Q: The target is the 4-vinyl reductase 4VR domain-containing protein from Gemmatimonadota.

Target sequence: MATSEAPELIGLAQRTLRDLRLRVAGASGGGPDALREAGYAGAGSLFDAFENWLSDRGSRKAEDLPIDEFSARAAEFFQAAGWGRVTFRSLHDALAVIDIEGCWEAQLHGEGERGCHLTTGTLAGFLGCLADYPVAVMEIECSVGGTARCRFLAGNADMLEHAYDRVSRGEQWESIGAGEF

Starting minibinder sequence: SDEDERDLREIRRELREIMKKYRLEFELGYNSLTIFADDDDEDEKERFREAYREVMEVLRRFPEWVLMMRPEKIMRDGKRIIVQEIYWPTRRR

The two are predicted to dock like this:
């Protein structure tokens, strides 16, 4: 490869990564933060790999894809990477929902640490690259055991604060619209 | 960078003041804050909501810092505890 634009990726067995992640999460002080930071740090390389993957297939850049096409392409990419079955859905211009079925990180059933911290950081960085500005991410569902859905909300801080208020009260959050701000 | 460190120090200082104002249990890290409240104590829950609102107001003044959050409920000493984890990594370049 003669270009400096080649993505910096390696493949790892899911079991290797899960074991490493568990050891980091179990370390005293700051494990979840370290996992979020690691995911965030690597997200640019992952996004570059996705853009290259799209380009190899003659596709438009990720930012130019309609959301349904983006979600379908991202699902293929993340599935091939072993992350799980990812769905990106826009409720409106300021709020996105990301669902992951079979997330490798959620399959830490019965082993202590909860939360898809590395995935959270990865999504924040990945979506930040897509939007070319900071995107906040909130994990609102994290199911252990591998068959249930993990769910994340992504958007600006105001939208996520409002969504949290609804979620914490057991209220319907999907009706939050940009006009409410 | 020196600007990032200045911003982080300012954020931490302001967030610590908020948490002391509302008298809530918290853990403040280098670039993270976790807030705790008793889920069965309506006064603590109200103070939690007000504190969280003020924390978000501070963080919104730094729009290039990426926010990550994880609300959770846990059991501690037989009580249900509301937990909100907030993390802001280094600025997007």
């Amino acid at each position: 490869m003669a270009t400096s634009e080649a993505p910096e990726l390696i493949g790892l067995a899911q079991r290797t990564l899960r074991d490493l992640r568990l050891r980091v999460a179990g370390a005293s002080g700051g494990g979840p933060d370290a996992l979020r930071e690691a995911g965030y740090a690597g997200a640019g390389s992952l996004f570059d790999a996705f853009e290259n993957w799209l380009s190899d297939r003659g596709s438009r850049k990720a930012e130019d894809l309609p959301i349904d096409e983006f979600s379908a392409r991202a699902a293929e990419f993340f599935q091939a990477a072993g992350w799980g079955r990812v769905t990106f859905r826009s409720l409106h211009d300021a709020l996105a929902v990301i669902d992951i079925e079979g997330c490798w990180e959620a399959q830490l059933h019965g082993e202590g640490e909860r939360g898809c911290h590395l995935t959270t950081g990865t999504l924040a960085g990945f979506l930040g690259c897509l939007a070319d500005y900071p995107v906040a991410v909130m994990e609102i569902e994290c199911s252990v055991g591998g068959t249930a859905r993990c769910r994340f909300l992504a958007g600006n801080a105001d939208m996520l604060e409002h969504a949290y208020d609804r979620v914490s009260r057991g209220e319907q959050w999907e009706s939050i619209g940009a006009g409410e701000f | 960078s020196d600007e990032d460190e200045r911003d982080l120090r300012e954020i931490r200082r302001e967030l610590r003041e908020i948490m002391k104002k509302y008298r809530l249990e918290f853990e403040l890290g280098y670039n993270s804050l976790t807030i705790f409240a008793d889920d069965d104590d309506e006064d603590e829950k109200e103070r939690f909501r007000e504190a969280y609102r003020e924390v978000m107001e501070v963080l919104r003044r730094f729009p290039e810092w990426v926010l990550m959050m994880r609300p959770e409920k846990i059991m501690r000493d037989g009580k249900r505890i509301i937990v909100q984890e907030i993390y802001w990594p280094t600025r997007r370049r």

All structures and binding outcomes here are computed predictions, not measurements.

What does R70N, in the binder's third strand, do?

A: The mutant ranks far lower than the starting design, which stays the baseline. Binder Arg70 forms a salt bridge with target Glu139 and lies against target Arg114, Gly115 and His117, despite sharing a charge with Arg114. With asparagine, the model cannot place the binder reliably. A short, neutral side chain may be unable to reach those partners.

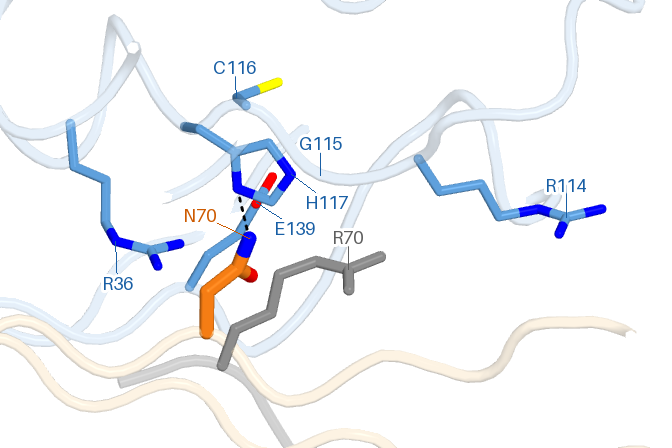
R70N beside target Arg114, His117 and Glu139, with the old side chain gray, the new one orange and target residues blue. Only one of the repeated predictions is pictured each time, with dashes for its possible hydrogen bonds; some don't hold up in repeat predictions, and the text doesn't count them.

Q: What about Y52F, in the second helix?

A: This mutant is far more likely to bind, by the model, and becomes the baseline. Binder Tyr52 rests against target Tyr164; Phe52 keeps that contact and adds target Glu161. Elsewhere, binder Val66 parts from target Pro134, and binder Pro89 from target Tyr40. The mutation removes only a hydroxyl, so the ring may settle against the target helix without the cost of burying a polar group.

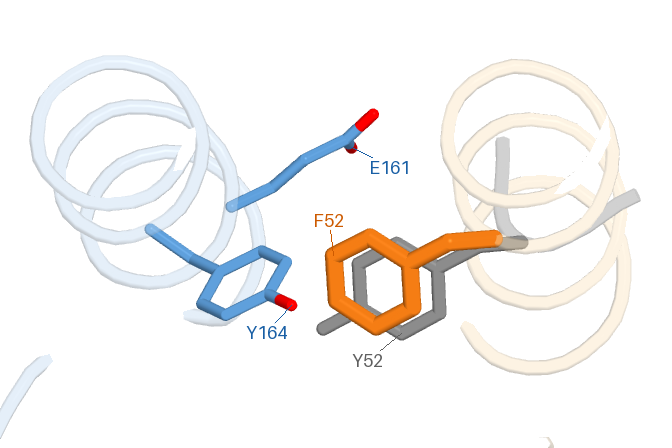
Y52F with target Glu161 and Tyr164.

Q: How does V66W fare, in the third strand?

A: It ranks far lower, so valine stays. Binder Val66 sits against target Tyr40, whereas the tryptophan mutant has no dependable bound arrangement. The large indole probably does not fit a space that suits a small, branched side chain.

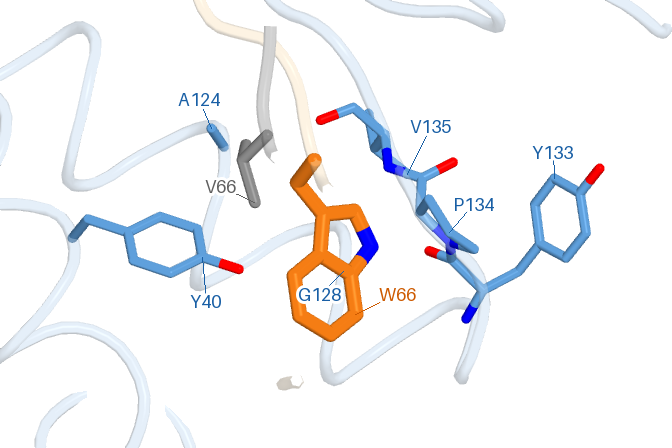
V66W among target Tyr40, Ala124, Tyr133 and Pro134.

Q: And M68D with M69G, further along that strand?

A: By the model, the pair is far less likely to bind than the baseline. Binder Met68 nestles among target Arg36, Tyr40, Thr120, Gly121 and Ala124. Binder Met69 makes backbone hydrogen bonds with target Val137 and Glu139, while its side chain meets target Met138 and Leu160.

The mutant cannot be positioned with confidence. Aspartate would put a charge where methionine supplies nonpolar packing, and glycine would remove a side chain and loosen the strand. Either could account for the drop.

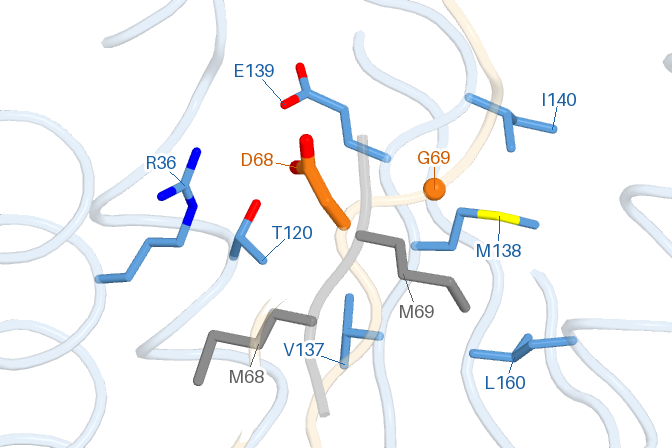
M68D and M69G laid onto the earlier design's pose, near target Arg36, Thr120, Met138 and Leu160.

Q: What happens with L67F and M68Q together?

A: They rank far below the baseline. Binder Leu67 pairs its backbone with target Val137 and touches target Ala136 and Ala157. The mutant's placement is too uncertain to show new contacts. Phenylalanine may crowd the leucine's site, or polar glutamine may suit the surroundings of binder Met68 poorly, but the effects cannot be separated.

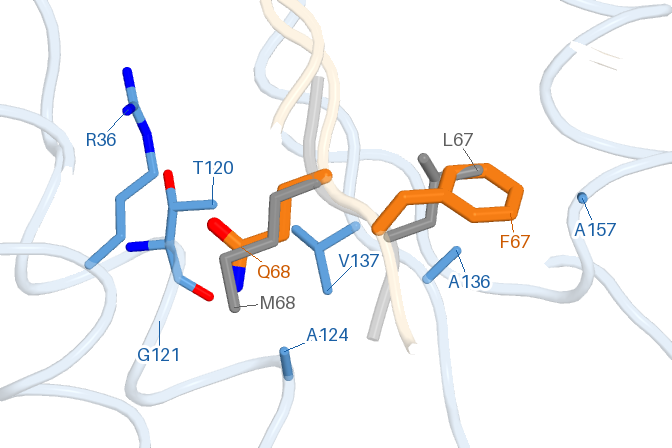
L67F and M68Q overlaid on the earlier design's pose, with target Thr120, Ala124, Ala136 and Ala157.

Q: What does T90K do, in the fourth strand?

A: It ranks higher and joins Y52F in the baseline. Binder Thr90 leans on target Tyr40, which Lys90 only grazes, so the lysine's own contacts do not explain the gain. Its neighbors might: binder Pro89 regains target Tyr40, binder Arg91 meets target Pro134, and binder Arg92 forms a salt bridge with target Glu37. The end of the chain seems to lie more favorably, although binder Leu67 loses target Ala136.

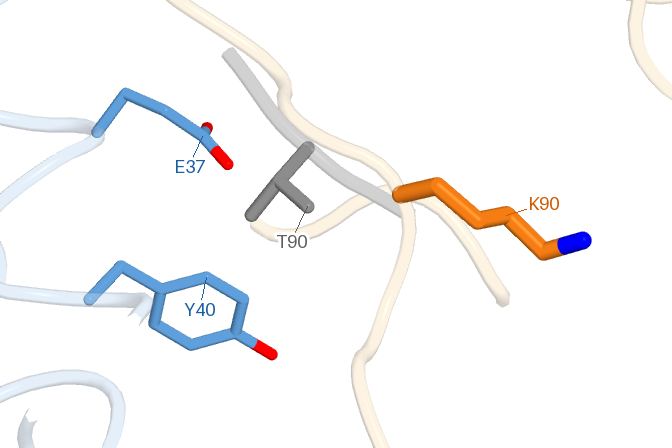
T90K with target Glu37 and Tyr40.

Q: How about R70Q in the third strand with Y87K in the fourth?

A: The model makes this mutant far less likely to bind, and neither mutation is kept. Binder Gln70 trades the arginine's salt bridge to target Glu139 for hydrogen bonds to that residue and target Thr120. Binder Tyr87 lies across target Asp33, Arg36 and Glu37; Lys87 forms salt bridges with both acids but leaves Arg36. The salt bridge from binder Glu72 to target Arg114 also goes. The new charge pairs apparently fail to offset the losses, though neither mutation can be blamed alone.

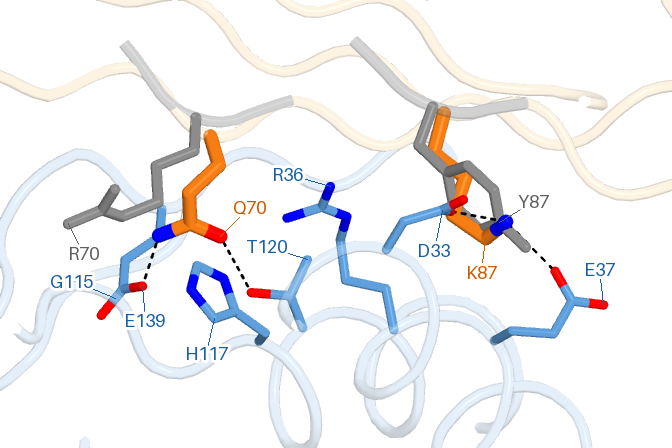
R70Q and Y87K with target Asp33, Glu37, Thr120 and Glu139.

Q: And Y87Q with P89V, both in the fourth strand?

A: This mutant ranks higher, and both mutations enter the baseline. Binder Gln87 keeps the tyrosine's hydrogen bond to target Glu37 and adds others to target Arg36 and the backbone of target Asp33. An amide both donates and accepts hydrogen bonds, which plausibly suits this patch of mixed charge.

Binder Val89 touches target Glu37 as well as Tyr40, and valine generally suits a strand better than proline does. Target Glu37 also gains a hydrogen bond from binder Asn31 while losing its salt bridge with binder Arg92. The credit belongs to the pair.

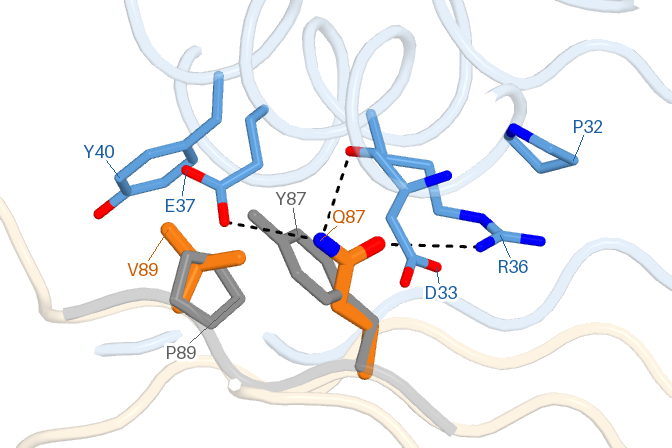
Y87Q and P89V with target Asp33, Arg36, Glu37 and Tyr40.

Q: What comes of V89W?

A: It ranks lower, and valine is retained. Binder Trp89 keeps the valine's contacts with target Glu37 and Tyr40 and also reaches target Arg36. However, binder Met68 loses target Tyr40 and Gly121, and binder Arg91 loses its hydrogen bond to the backbone of target Asp132. The added bulk may disturb the packing nearby.

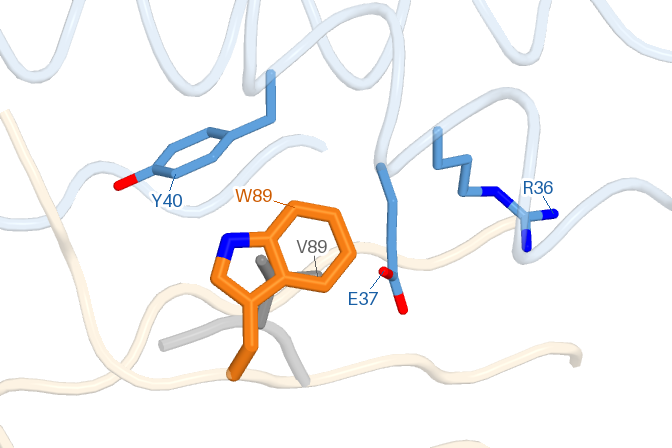
V89W with target Arg36, Glu37 and Tyr40.

Q: What about P63L, in the loop before the third strand?

A: The mutant is less likely to bind, by the model, so proline stays. Either residue only brushes target Pro134, which does not explain the difference. Binder Met68 again loses target Tyr40 and Gly121, so perhaps the rigid proline helps position the strand that follows.

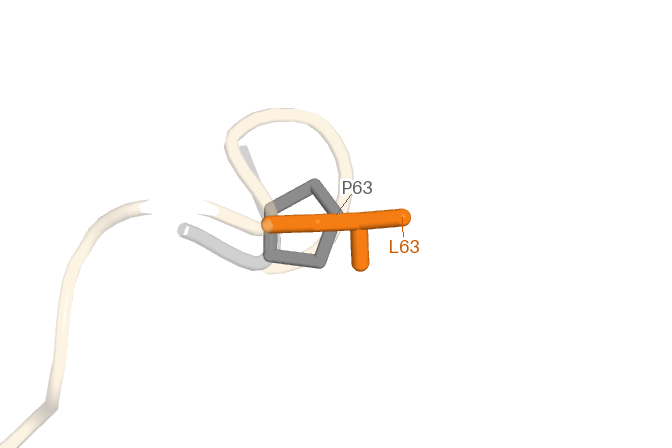
P63L, with no target residue near enough to be drawn.

Q: How does R70H do alongside R91F, in the binder's tail?

A: The pair ranks about level with the baseline, which is unchanged. Binder His70 stays against target His117 and Glu139, with a hydrogen bond replacing the salt bridge. Binder Phe91 gives up the arginine's salt bridge and hydrogen bond to target Asp132, and lies along target Gly128, Asp132, Tyr133 and Pro134. Binder Met68 loses target Tyr40 and Gly121 here too, so that loss does not always bring a lower rank. Both mutations may be tolerated, or their effects may cancel.

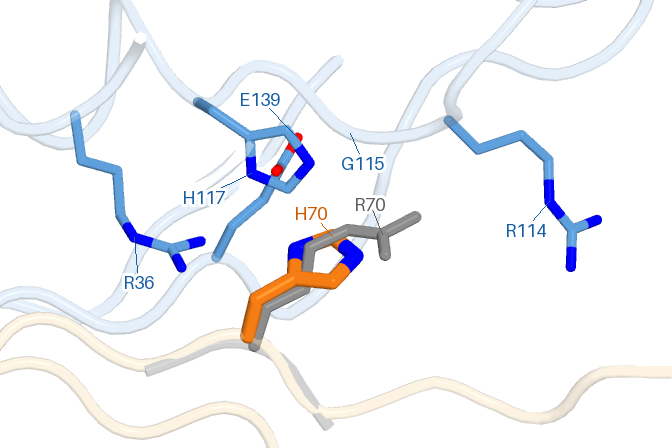
R70H with target Arg114, His117 and Glu139.

Q: And M56W, in the second helix, with K90Y?

A: Together they rank lower and are set aside. Binder Trp56 touches target Ala157 and Glu161 just as methionine does, and binder Tyr90, like lysine, hardly reaches target Tyr40. Those contacts explain little. Binder Arg92 does lose its packing and backbone hydrogen bond with target Tyr40, which may matter, but it is unclear which mutation causes that.

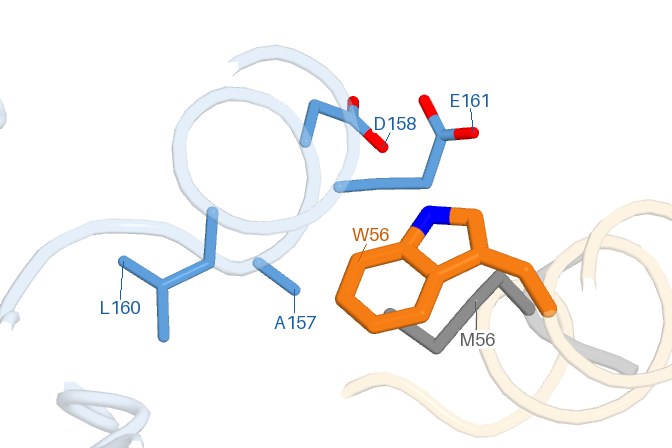
M56W with target Ala157, Asp158, Leu160 and Glu161.

Q: What is the effect of M69N with E85N, in the third and fourth strands?

A: Binding is far less likely, by the model, and the baseline stands. Binder Asn69 keeps the backbone hydrogen bonds and the contact with target Met138, but no longer reaches target Leu160. At binder position 85, a salt bridge to target Arg36 becomes a hydrogen bond. Binder Met68 also loses target Tyr40 and Gly121, and binder Arg70 loses target His117. Backbone pairing alone seems insufficient without the surrounding side-chain contacts.

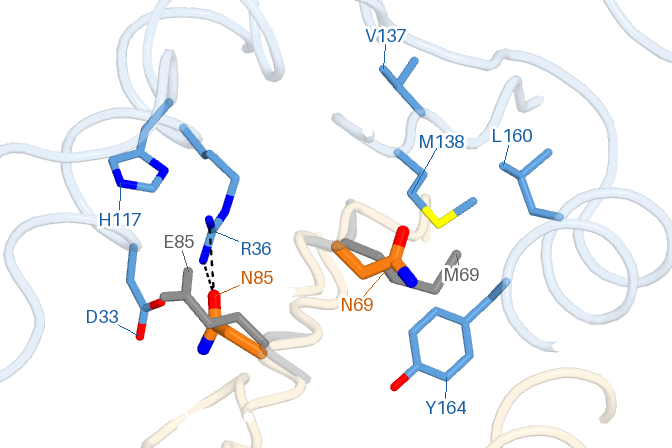
M69N and E85N with target Arg36, Val137, Met138 and Leu160.

Q: What about E3D, in the first helix, with E85Q?

A: The ranking is essentially unchanged, and neither is carried forward. Binder residue 3 has no lasting target contact in either form. Binder Gln85 replaces the salt bridge to target Arg36 with a hydrogen bond, and binder Arg70 loses target His117. The charge at binder position 85 thus looks dispensable. That points toward M69N in the previous mutant, without proving it, since asparagine is shorter than glutamine.

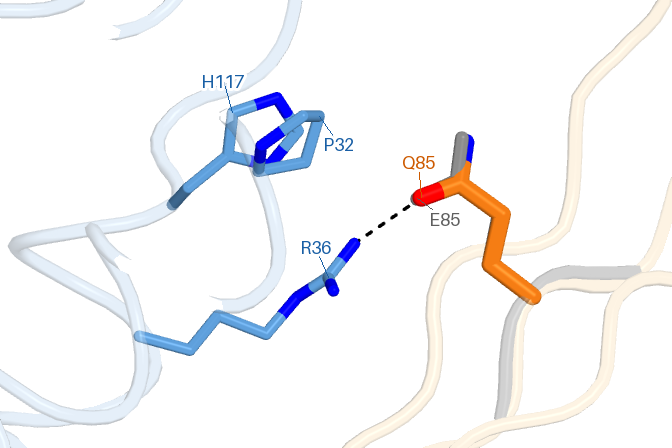
E85Q with target Pro32, Arg36 and His117.

Q: How does Q87W fare?

A: It ranks below the baseline. Binder Trp87 still lies against target Asp33 and Arg36, but makes none of the glutamine's hydrogen bonds. Elsewhere, binder Arg49 gains contact with target Arg169, and binder Arg70 loses target His117. This charged patch appears to reward hydrogen bonding more than a large ring.

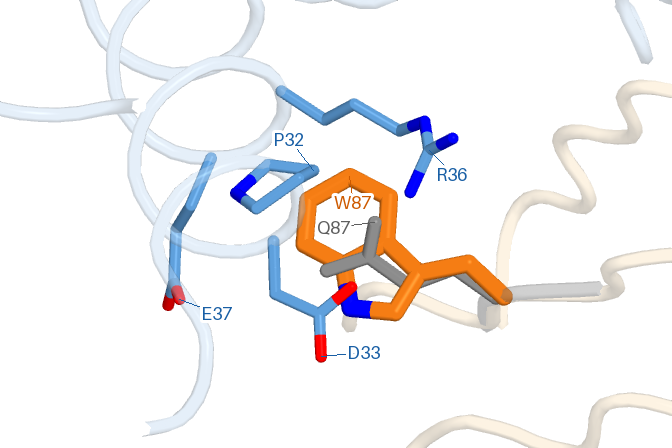
Q87W with target Asp33, Arg36 and Glu37.

Q: Which design ranks highest overall?

A: The baseline carrying Y52F, Y87Q, P89V and T90K. It ranks far higher than the start, and its interface is predicted with confidence.

Its sequence: SDEDERDLREIRRELREIMKKYRLEFELGYNSLTIFADDDDEDEKERFREAFREVMEVLRRFPEWVLMMRPEKIMRDGKRIIVQEIQWVKRRR

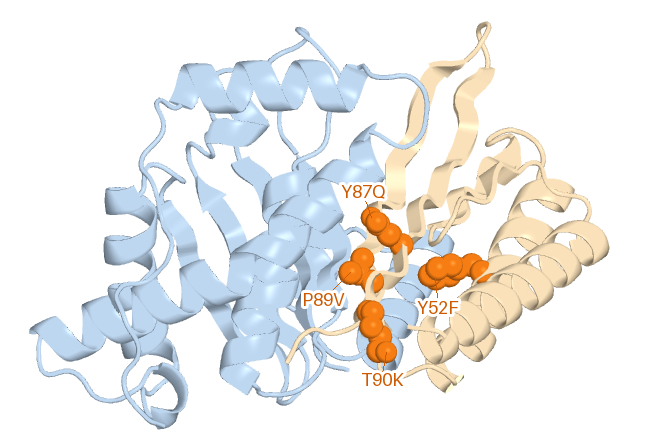
The whole final complex, with the target pale blue, the binder pale orange and side chains that differ from the start as orange spheres.

Q: What does this target want from a binder?

A: The predictions favor a strand whose backbone, at binder positions 67 and 69, pairs with target Val137 and Glu139. Around that pairing they favor nonpolar side chains: compact Val66 against target Tyr40, Leu67, Met68 reaching toward target Thr120 and Ala124, and Met69 against target Met138 and Leu160. Binder position 70 should engage target Glu139, as arginine does; histidine may also serve.

On one flank, they favor binder Phe52 over tyrosine against target Tyr164. Binder Arg60 pairs with target Asp158 and Glu161 nearby, though no mutant tests it. On the other flank, they favor hydrogen-bonding Gln87 together with small Val89 facing the target helix from Asp33 to Tyr40, followed by binder Lys90, whose benefit seems indirect. Binder position 85 appears to accept glutamate or glutamine opposite target Arg36.

The predictions disfavor tryptophan at binder positions 66, 87 and 89, asparagine at 70 and leucine in place of Pro63. Every mutant that swaps binder Met68 or Met69 for a polar residue or glycine also ranks far lower, although each carries a second mutation.